Side-chain changes in a minibinder against a DUF3263 protein

The target is the DUF3263 domain-containing protein from Actinomycetes.

Target sequence: MNDTDRAILAFENEWWRHSGTKERLIQERFGLSAIRYYQRLNRLLDDPEALATFPSLVNRLLRVRDGRAEQREGAGGTGTGGSETLC

Starting binder sequence: SESPKQIKKRLLGELDKFLDKLADKDDKSGLTSSQKADFVAKELKKKHEELLKKLEEKRGNFGGDEKLYQKVKNKIIETVDDNIEQLVNILNN

Predicted starting complex, target first:
Amino acid sequence: MNDTDRAILAFENEWWRHSGTKERLIQERFGLSAIRYYQRLNRLLDDPEALATFPSLVNRLLRVRDGRAEQREGAGGTGTGGSETLC
Amino acid sequence: SESPKQIKKRLLGELDKFLDKLADKDDKSGLTSSQKADFVAKELKKKHEELLKKLEEKRGNFGGDEKLYQKVKNKIIETVDDNIEQLVNILNN
């Protein structure tokens, strides 16, 4: 995990503190498009060093990305669009 | 023959490669963020339908295990939905 990767993870903890859109801040700070940034961030979430360095952030982002799909599928499709089964 | 796990991995890998192609096109600066968000969402929805068709073509490899088939299908749906949501959020925020 290089210095740019660390800066991306740190940015995910603080981007809302800055004025401007997230896409604009990403371009200015990293020179990356939204798709390139998303690809890089998504790969970092699977890097053990990223978890070790930013454990609270990485665990939170993994919960969002992975969505605990087995819990939803285990609930047996209780709804067709209006889900309230996020236990 | 290809197992359900191998099919899932291959189709999600196709999605990753497709994102690489979208990133190459998006590197052209000339679209507004809203236009990029619309383009990305449309292309991912189109790829999503393609991936689901490919999964259906391999239904026989699931040996009649409908629950496993739906589990793999739902994982693909959720992955594409997450890609769309995260990218549109970056482009619109």

All structures and outcomes here come from computation, and none reflects a measurement of binding.

1. What happens when Ile90, in the third helix of the starting binder, changes to Phe? Predicted affinity is lower, so the starting design remains the baseline. Ile90 rests against the target's Lys22, Glu23 and Ala34. The Phe variant cannot be placed on the target with confidence, so its contacts are unknown, but a rigid aromatic ring may be too bulky for a site that accommodates Ile.

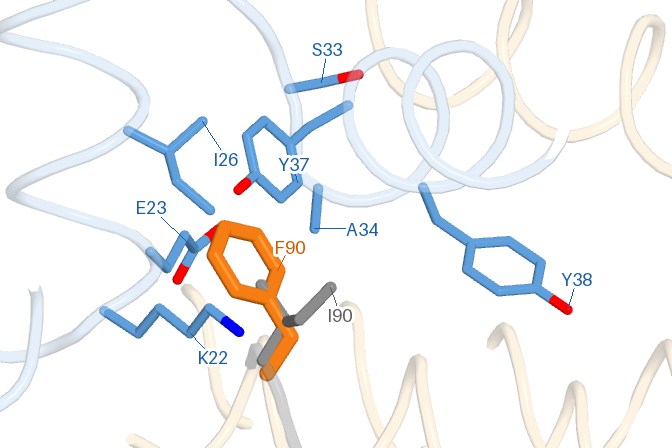
Ile90 to Phe, overlaid on the earlier design's pose, with the old side chain in gray, the new one in orange and target residues including Lys22, Glu23 and Ala34 in blue. Throughout, dashed lines are the polar contacts of just the one model drawn; the text counts only contacts that most of the models share.

2. How does the binder respond to changing its neighboring Leu91 to Trp? It is predicted to bind more tightly, and this variant becomes the baseline. Leu91 lies against the target's Glu23 and Ala34. Trp keeps both, reaches Ile35 and forms a hydrogen bond to Glu23. A broad ring with an NH donor probably suits this partly nonpolar, partly acidic patch, even though the binder's Asp26 now sits near the like charge of Glu23.

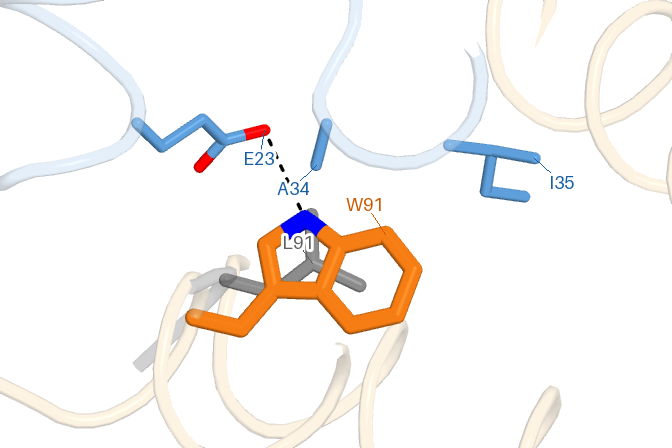
Leu91 to Trp, with target residues Glu23, Ala34 and Ile35.

3. What does changing Asn93 to His do at the binder's C-terminal end? The predicted effect is negative, and Asn stays. Asn93 only grazes the target's Gly20, Thr21 and Lys22, and His grazes Thr21 alone. Elsewhere, binder Leu19 gains contact with target Gln39, while binder Ile90 loses contact with target Tyr37. These small shifts do not clearly explain the result.

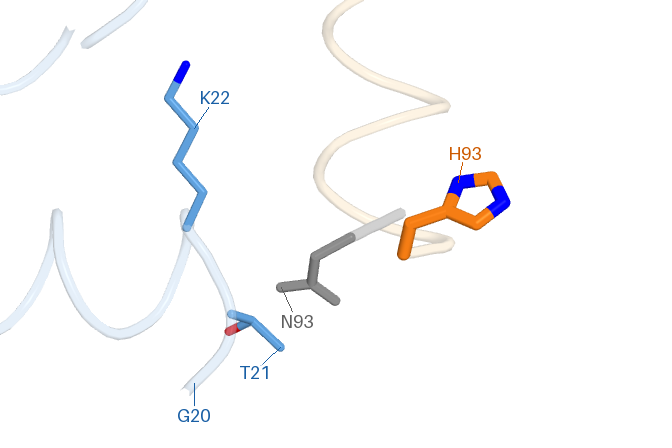
Asn93 to His, with target residues Gly20, Thr21 and Lys22.

4. Does it matter if Glu78, in the binder's third helix, changes to Asp? Predicted binding is improved, and Asp78 joins the baseline. Glu touches the target's Ala69, whereas Asp lies against Arg68 and forms a salt bridge with Arg72. Binder Asn74 also comes into contact with Arg72. Since the charge is the same, the shorter side chain may simply fit better beside this target helix; the salt bridge need not be the cause.

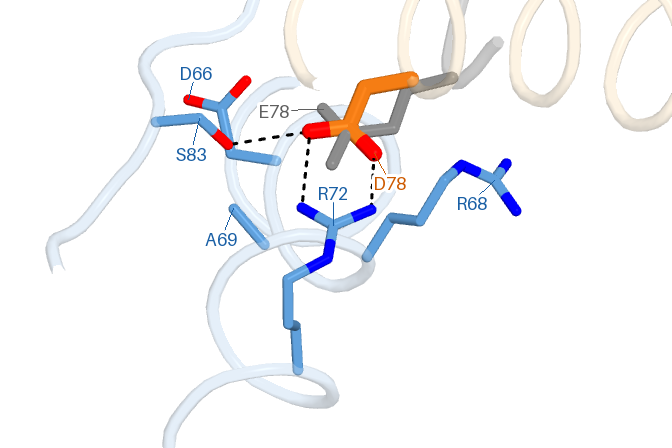
Glu78 to Asp, with target residues including Arg68, Ala69 and Arg72.

5. What follows from changing Asp82 to Trp, one turn along the same helix? Predicted affinity is higher, and the change is carried forward. Asp82 hydrogen-bonds to the target's Tyr38 and touches Arg65. Trp gives up that bond and spreads across Tyr38, Leu41, Asn42, Leu45 and Arg65, a largely nonpolar surface that plausibly prefers a hydrophobic side chain to a carboxylate. Contacts also shift farther away: binder Asp16 gains a salt bridge with target Arg43, for example, and binder Ser33 loses its hydrogen bond to target Glu23.

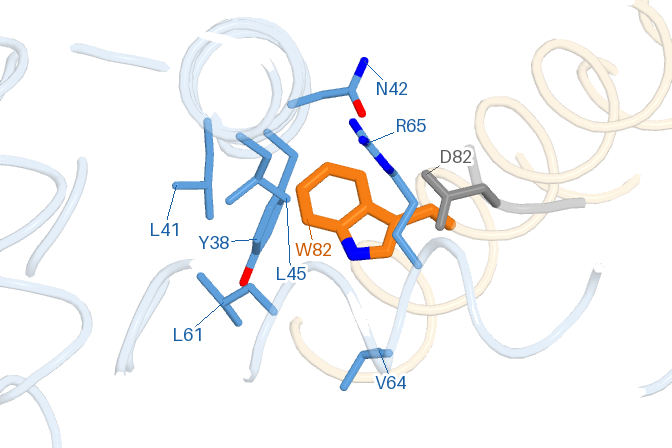
Asp82 to Trp, with target residues including Tyr38, Leu41, Asn42, Leu45 and Arg65.

6. How does a change from Ile90 to Gln in the binder turn out? Predicted binding is greatly reduced, so Ile90 is retained. In this baseline, Ile nestles among the target's Lys22, Glu23, Ala34 and Tyr38. Gln adds a hydrogen bond to Tyr38 and keeps the other contacts except Ala34. The bond apparently does not repay the cost of putting a polar amide where a branched hydrocarbon sat. Taken with the Phe variant, this suggests that both shape and hydrophobicity matter here.

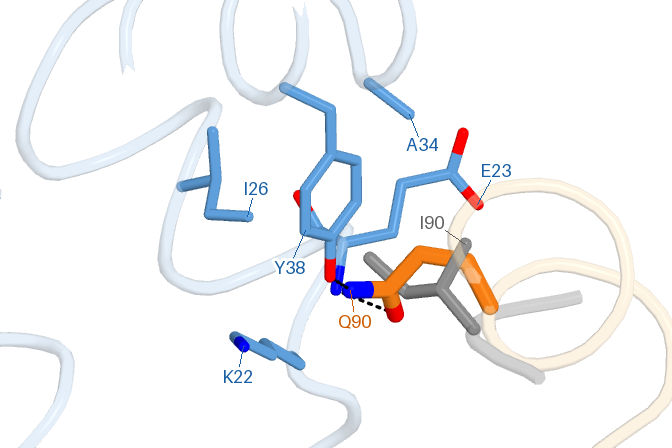
Ile90 to Gln, with target residues including Lys22, Glu23, Ala34 and Tyr38.

7. What is the effect of changing the binder's Asp78 to Ala? The change is predicted to be neutral, and the baseline keeps Asp. Ala still touches the target's Arg65, but loses both the salt bridge with Arg72 and the unfavorable closeness to Asp66. Binder Asn74 and Ile77 also lose their contacts with Arg72. Attraction and repulsion may roughly cancel at this position, and the comparable results for Ala and Asp fit the idea that being short matters more than being charged.

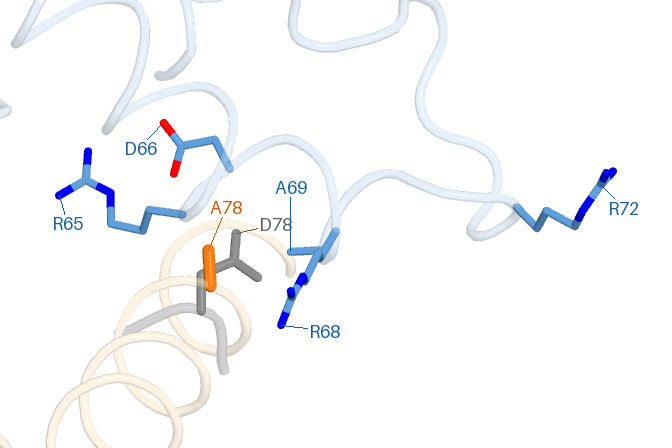
Asp78 to Ala, with target residues including Arg65, Asp66 and Arg72.

8. What about changing His48 to Arg in the binder's second helix? The predicted effect is positive, making this variant the new baseline. Neither side chain has a consistent contact with the target, so the interface does not explain the gain. An effect on the binder's own fold or overall charge is possible, but is only conjecture.

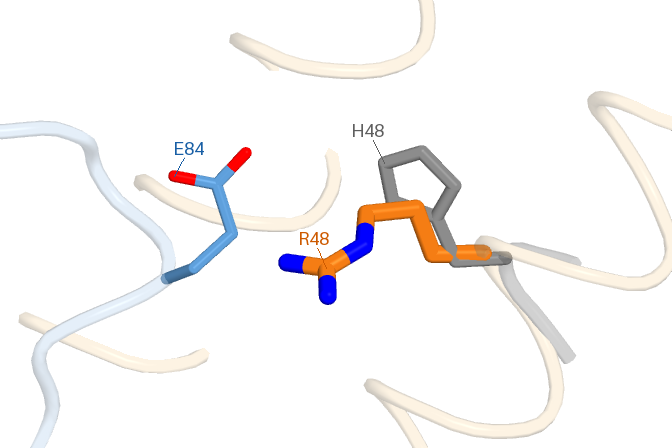
His48 to Arg, with target residue Glu84.

9. Does changing Asp27 to Glu in the binder's first helix make a difference? Predicted binding is essentially unchanged, and Asp27 stays. Asp merely brushes the target's Ser33, while the longer Glu reaches Arg36 and forms a salt bridge. Such a pair may add little because both charges are already well accommodated by water, or because other acidic binder residues lie near Arg36.

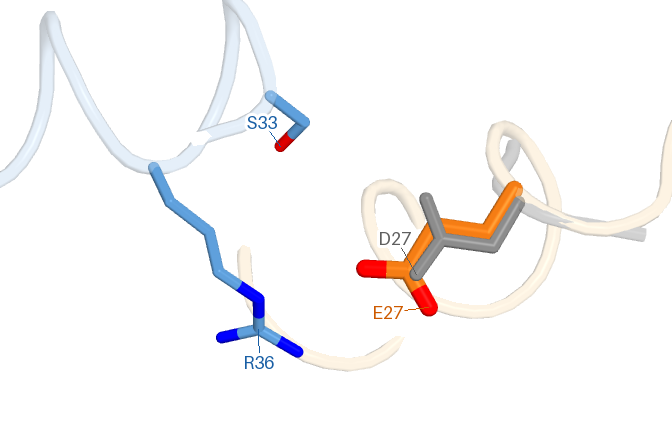
Asp27 to Glu, with target residues Ser33 and Arg36.

10. How does the binder fare when Thr79, in its third helix, changes to Ile? Predicted affinity is about the same, and the change is not kept. Thr79 makes slight contact with the target's Asn42, whereas Ile leans on Arg65. Extra hydrocarbon against a flexible, charged side chain may bury too little surface to count.

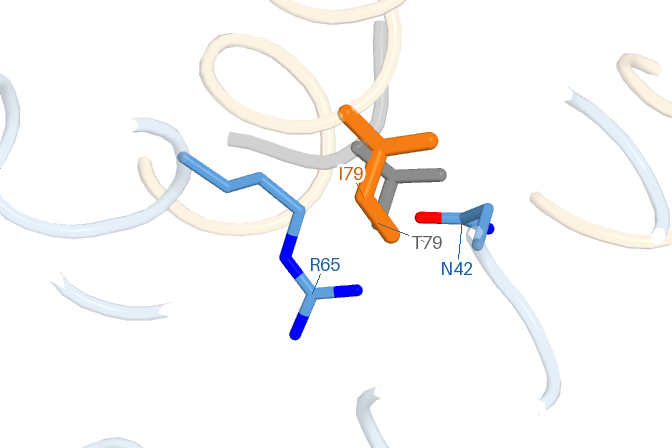
Thr79 to Ile, with target residues Asn42 and Arg65.

11. What comes of changing Asp81 to Ser in that same binder helix? The predicted effect is negligible, so the baseline stands. Neither Asp nor Ser holds a lasting contact with the target, which is consistent with a position where losing a negative charge matters little to the interface.

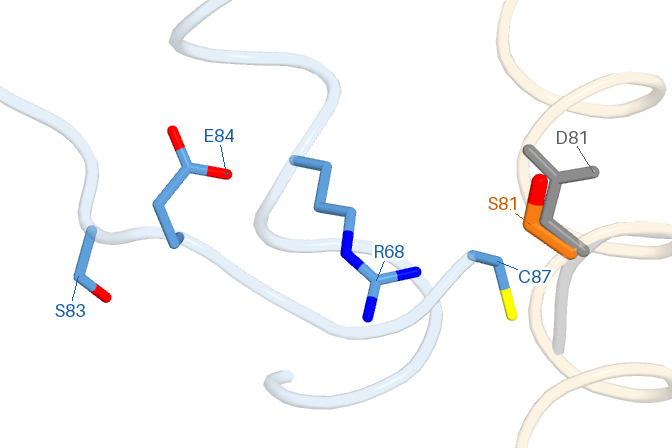
Asp81 to Ser, with target residues Arg68, Ser83, Glu84 and Cys87.

12. What if Leu19, in the binder's first helix, changes to Ile? This variant is predicted to bind about as tightly as the baseline, and Leu19 remains. Leu touches the target's Ile35 and Gln39, while Ile touches only Gln39. Meanwhile, binder Asp26 picks up contact with Ile35, and a salt bridge with target Arg36 passes from binder Asp20 to Asp27. The helix seems to trade one set of contacts for another of similar value.

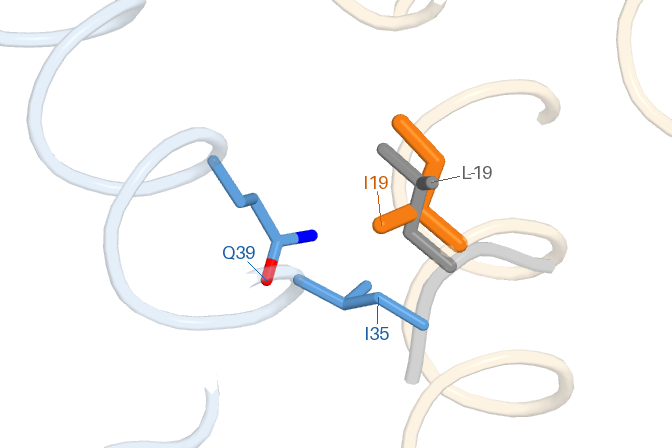
Leu19 to Ile, with target residues Ile35 and Gln39.

13. What results from changing Val40 to Leu in the binder's second helix? The change is predicted to be deleterious, and Val40 is retained. Val scarcely reaches the target's Ile35, whereas Leu sits against it, so the contacts alone do not account for the loss. The longer side chain may crowd Ile35 or disturb the fit between the binder's own helices.

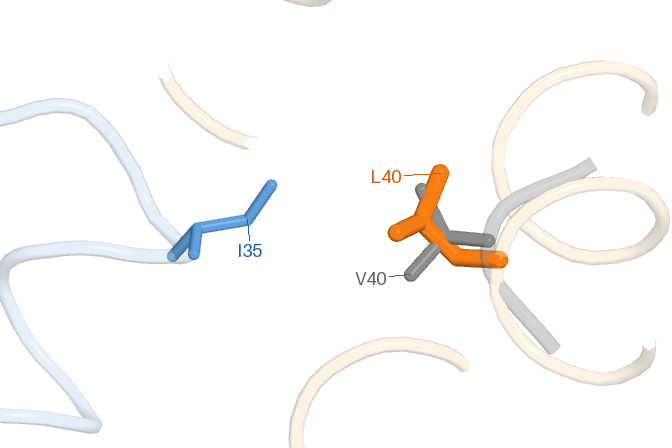
Val40 to Leu, with target residue Ile35.

14. How does changing the binder's Trp82 to Leu compare with the baseline? Predicted affinity stays roughly level, and Trp82 is kept. Trp covers the target's Tyr38, Leu41, Asn42, Leu45, Val64 and Arg65, while Leu reaches only Asn42 and Arg65. New hydrogen bonds, from binder Asp16 to target Gln39 and from binder Gln86 to target Asn42, may compensate. The earlier gain at this position may also owe more to replacing Asp with a hydrophobic residue than to the size of the ring.

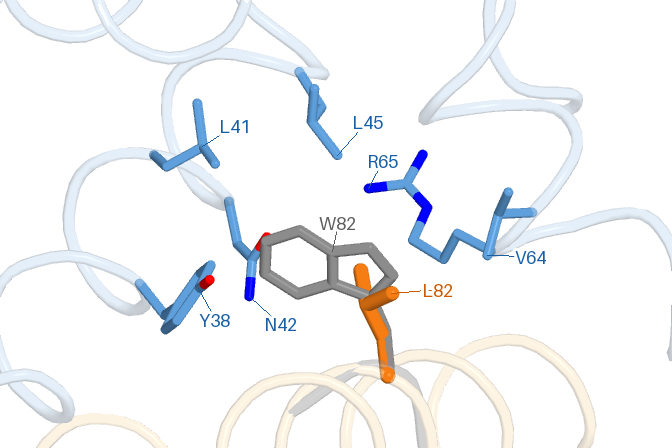
Trp82 to Leu, with target residues Tyr38, Leu41, Asn42, Leu45, Val64 and Arg65.

15. What happens when the adjacent binder residue, Asn83, changes to Leu? This is predicted to be beneficial, and Leu83 enters the baseline. Asn only skims the target's Tyr38 and Gln39, whereas Leu settles against Tyr38, whose ring is probably better matched by a nonpolar neighbor than by a loosely engaged amide. Other shifts may contribute: binder Asp26 gains contact with target Ile35, and binder Asp78 with target Asp66 and Arg68. Binder Lys36 loses its salt bridge with target Glu23.

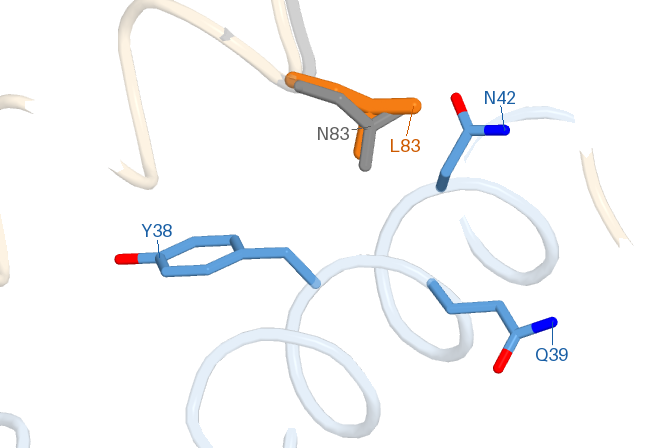
Asn83 to Leu, with target residues Tyr38, Gln39 and Asn42.

16. Does it matter if Lys36, in the binder's second helix, changes to Ala? Predicted binding is about the same, and Lys36 stays. In this baseline Lys has no persistent contact with the target, and Ala makes none either. With the salt bridge to target Glu23 already gone, there is presumably little left to lose by trimming the side chain.

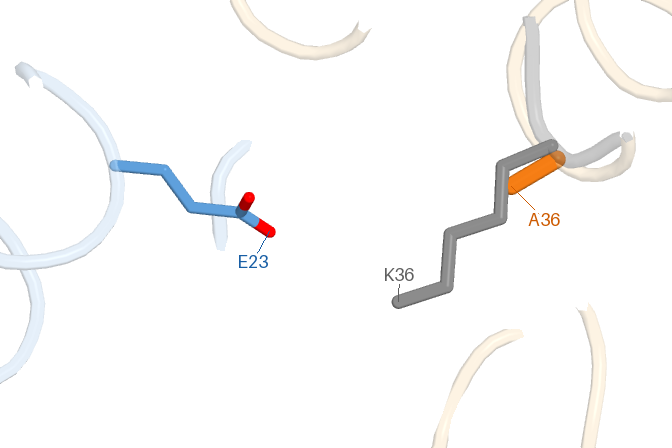
Lys36 to Ala, with target residue Glu23.

17. What does changing Asp16 to Gln do in the binder's first helix? The predicted effect is neutral, and Asp16 remains. Both residues have a backbone hydrogen bond with the target's Gln39. Asp also forms a salt bridge with target Arg43, which Gln exchanges for another hydrogen bond to Gln39. One polar interaction appears to stand in for the other.

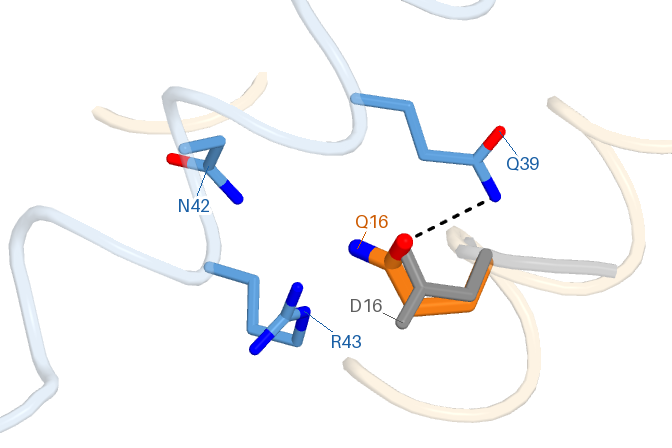
Asp16 to Gln, with target residues Gln39, Asn42 and Arg43.

The best design in the series combines His48 to Arg, Glu78 to Asp, Asp82 to Trp, Asn83 to Leu and Leu91 to Trp. Its predicted affinity is far higher than that of the starting binder, and its interface is modelled with confidence.

Final binder sequence: SESPKQIKKRLLGELDKFLDKLADKDDKSGLTSSQKADFVAKELKKKREELLKKLEEKRGNFGGDEKLYQKVKNKIIDTVDWLIEQLVNIWNN

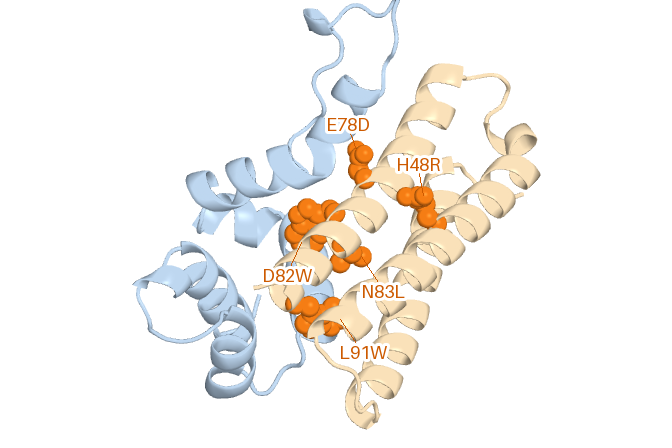
The whole final complex, with the target in pale blue, the binder in pale orange and the side chains that differ from the start as orange spheres.

Against this target, the predictions favor a hydrophobic face on the binder's third helix, laid around the target's Tyr38. Binder position 82 does well with either Trp or Leu, and position 83 with Leu against Tyr38. Binder Leu87, which no variant tests, contacts target Ala34, Ile35 and Tyr38. Position 90 favors the branched, nonpolar Ile, and position 91 favors Trp, which covers target Ala34 and Ile35 while hydrogen-bonding to Glu23.

Around that face, the predictions are more tolerant. The binder's first helix meets target Arg36, Gln39 and Arg43 through Asp16, Asp20 and Asp24, though Gln serves about as well at position 16. Binder position 78 favors a short side chain, charged or not, and Arg is preferred to His at position 48 for reasons the contacts do not reveal. The changes to avoid in the binder are Phe and especially Gln at position 90, Leu at position 40 and His at position 93. An added salt bridge or hydrogen bond does not by itself ensure higher predicted affinity, so the better guide is how well a side chain's size and polarity match the surface it faces.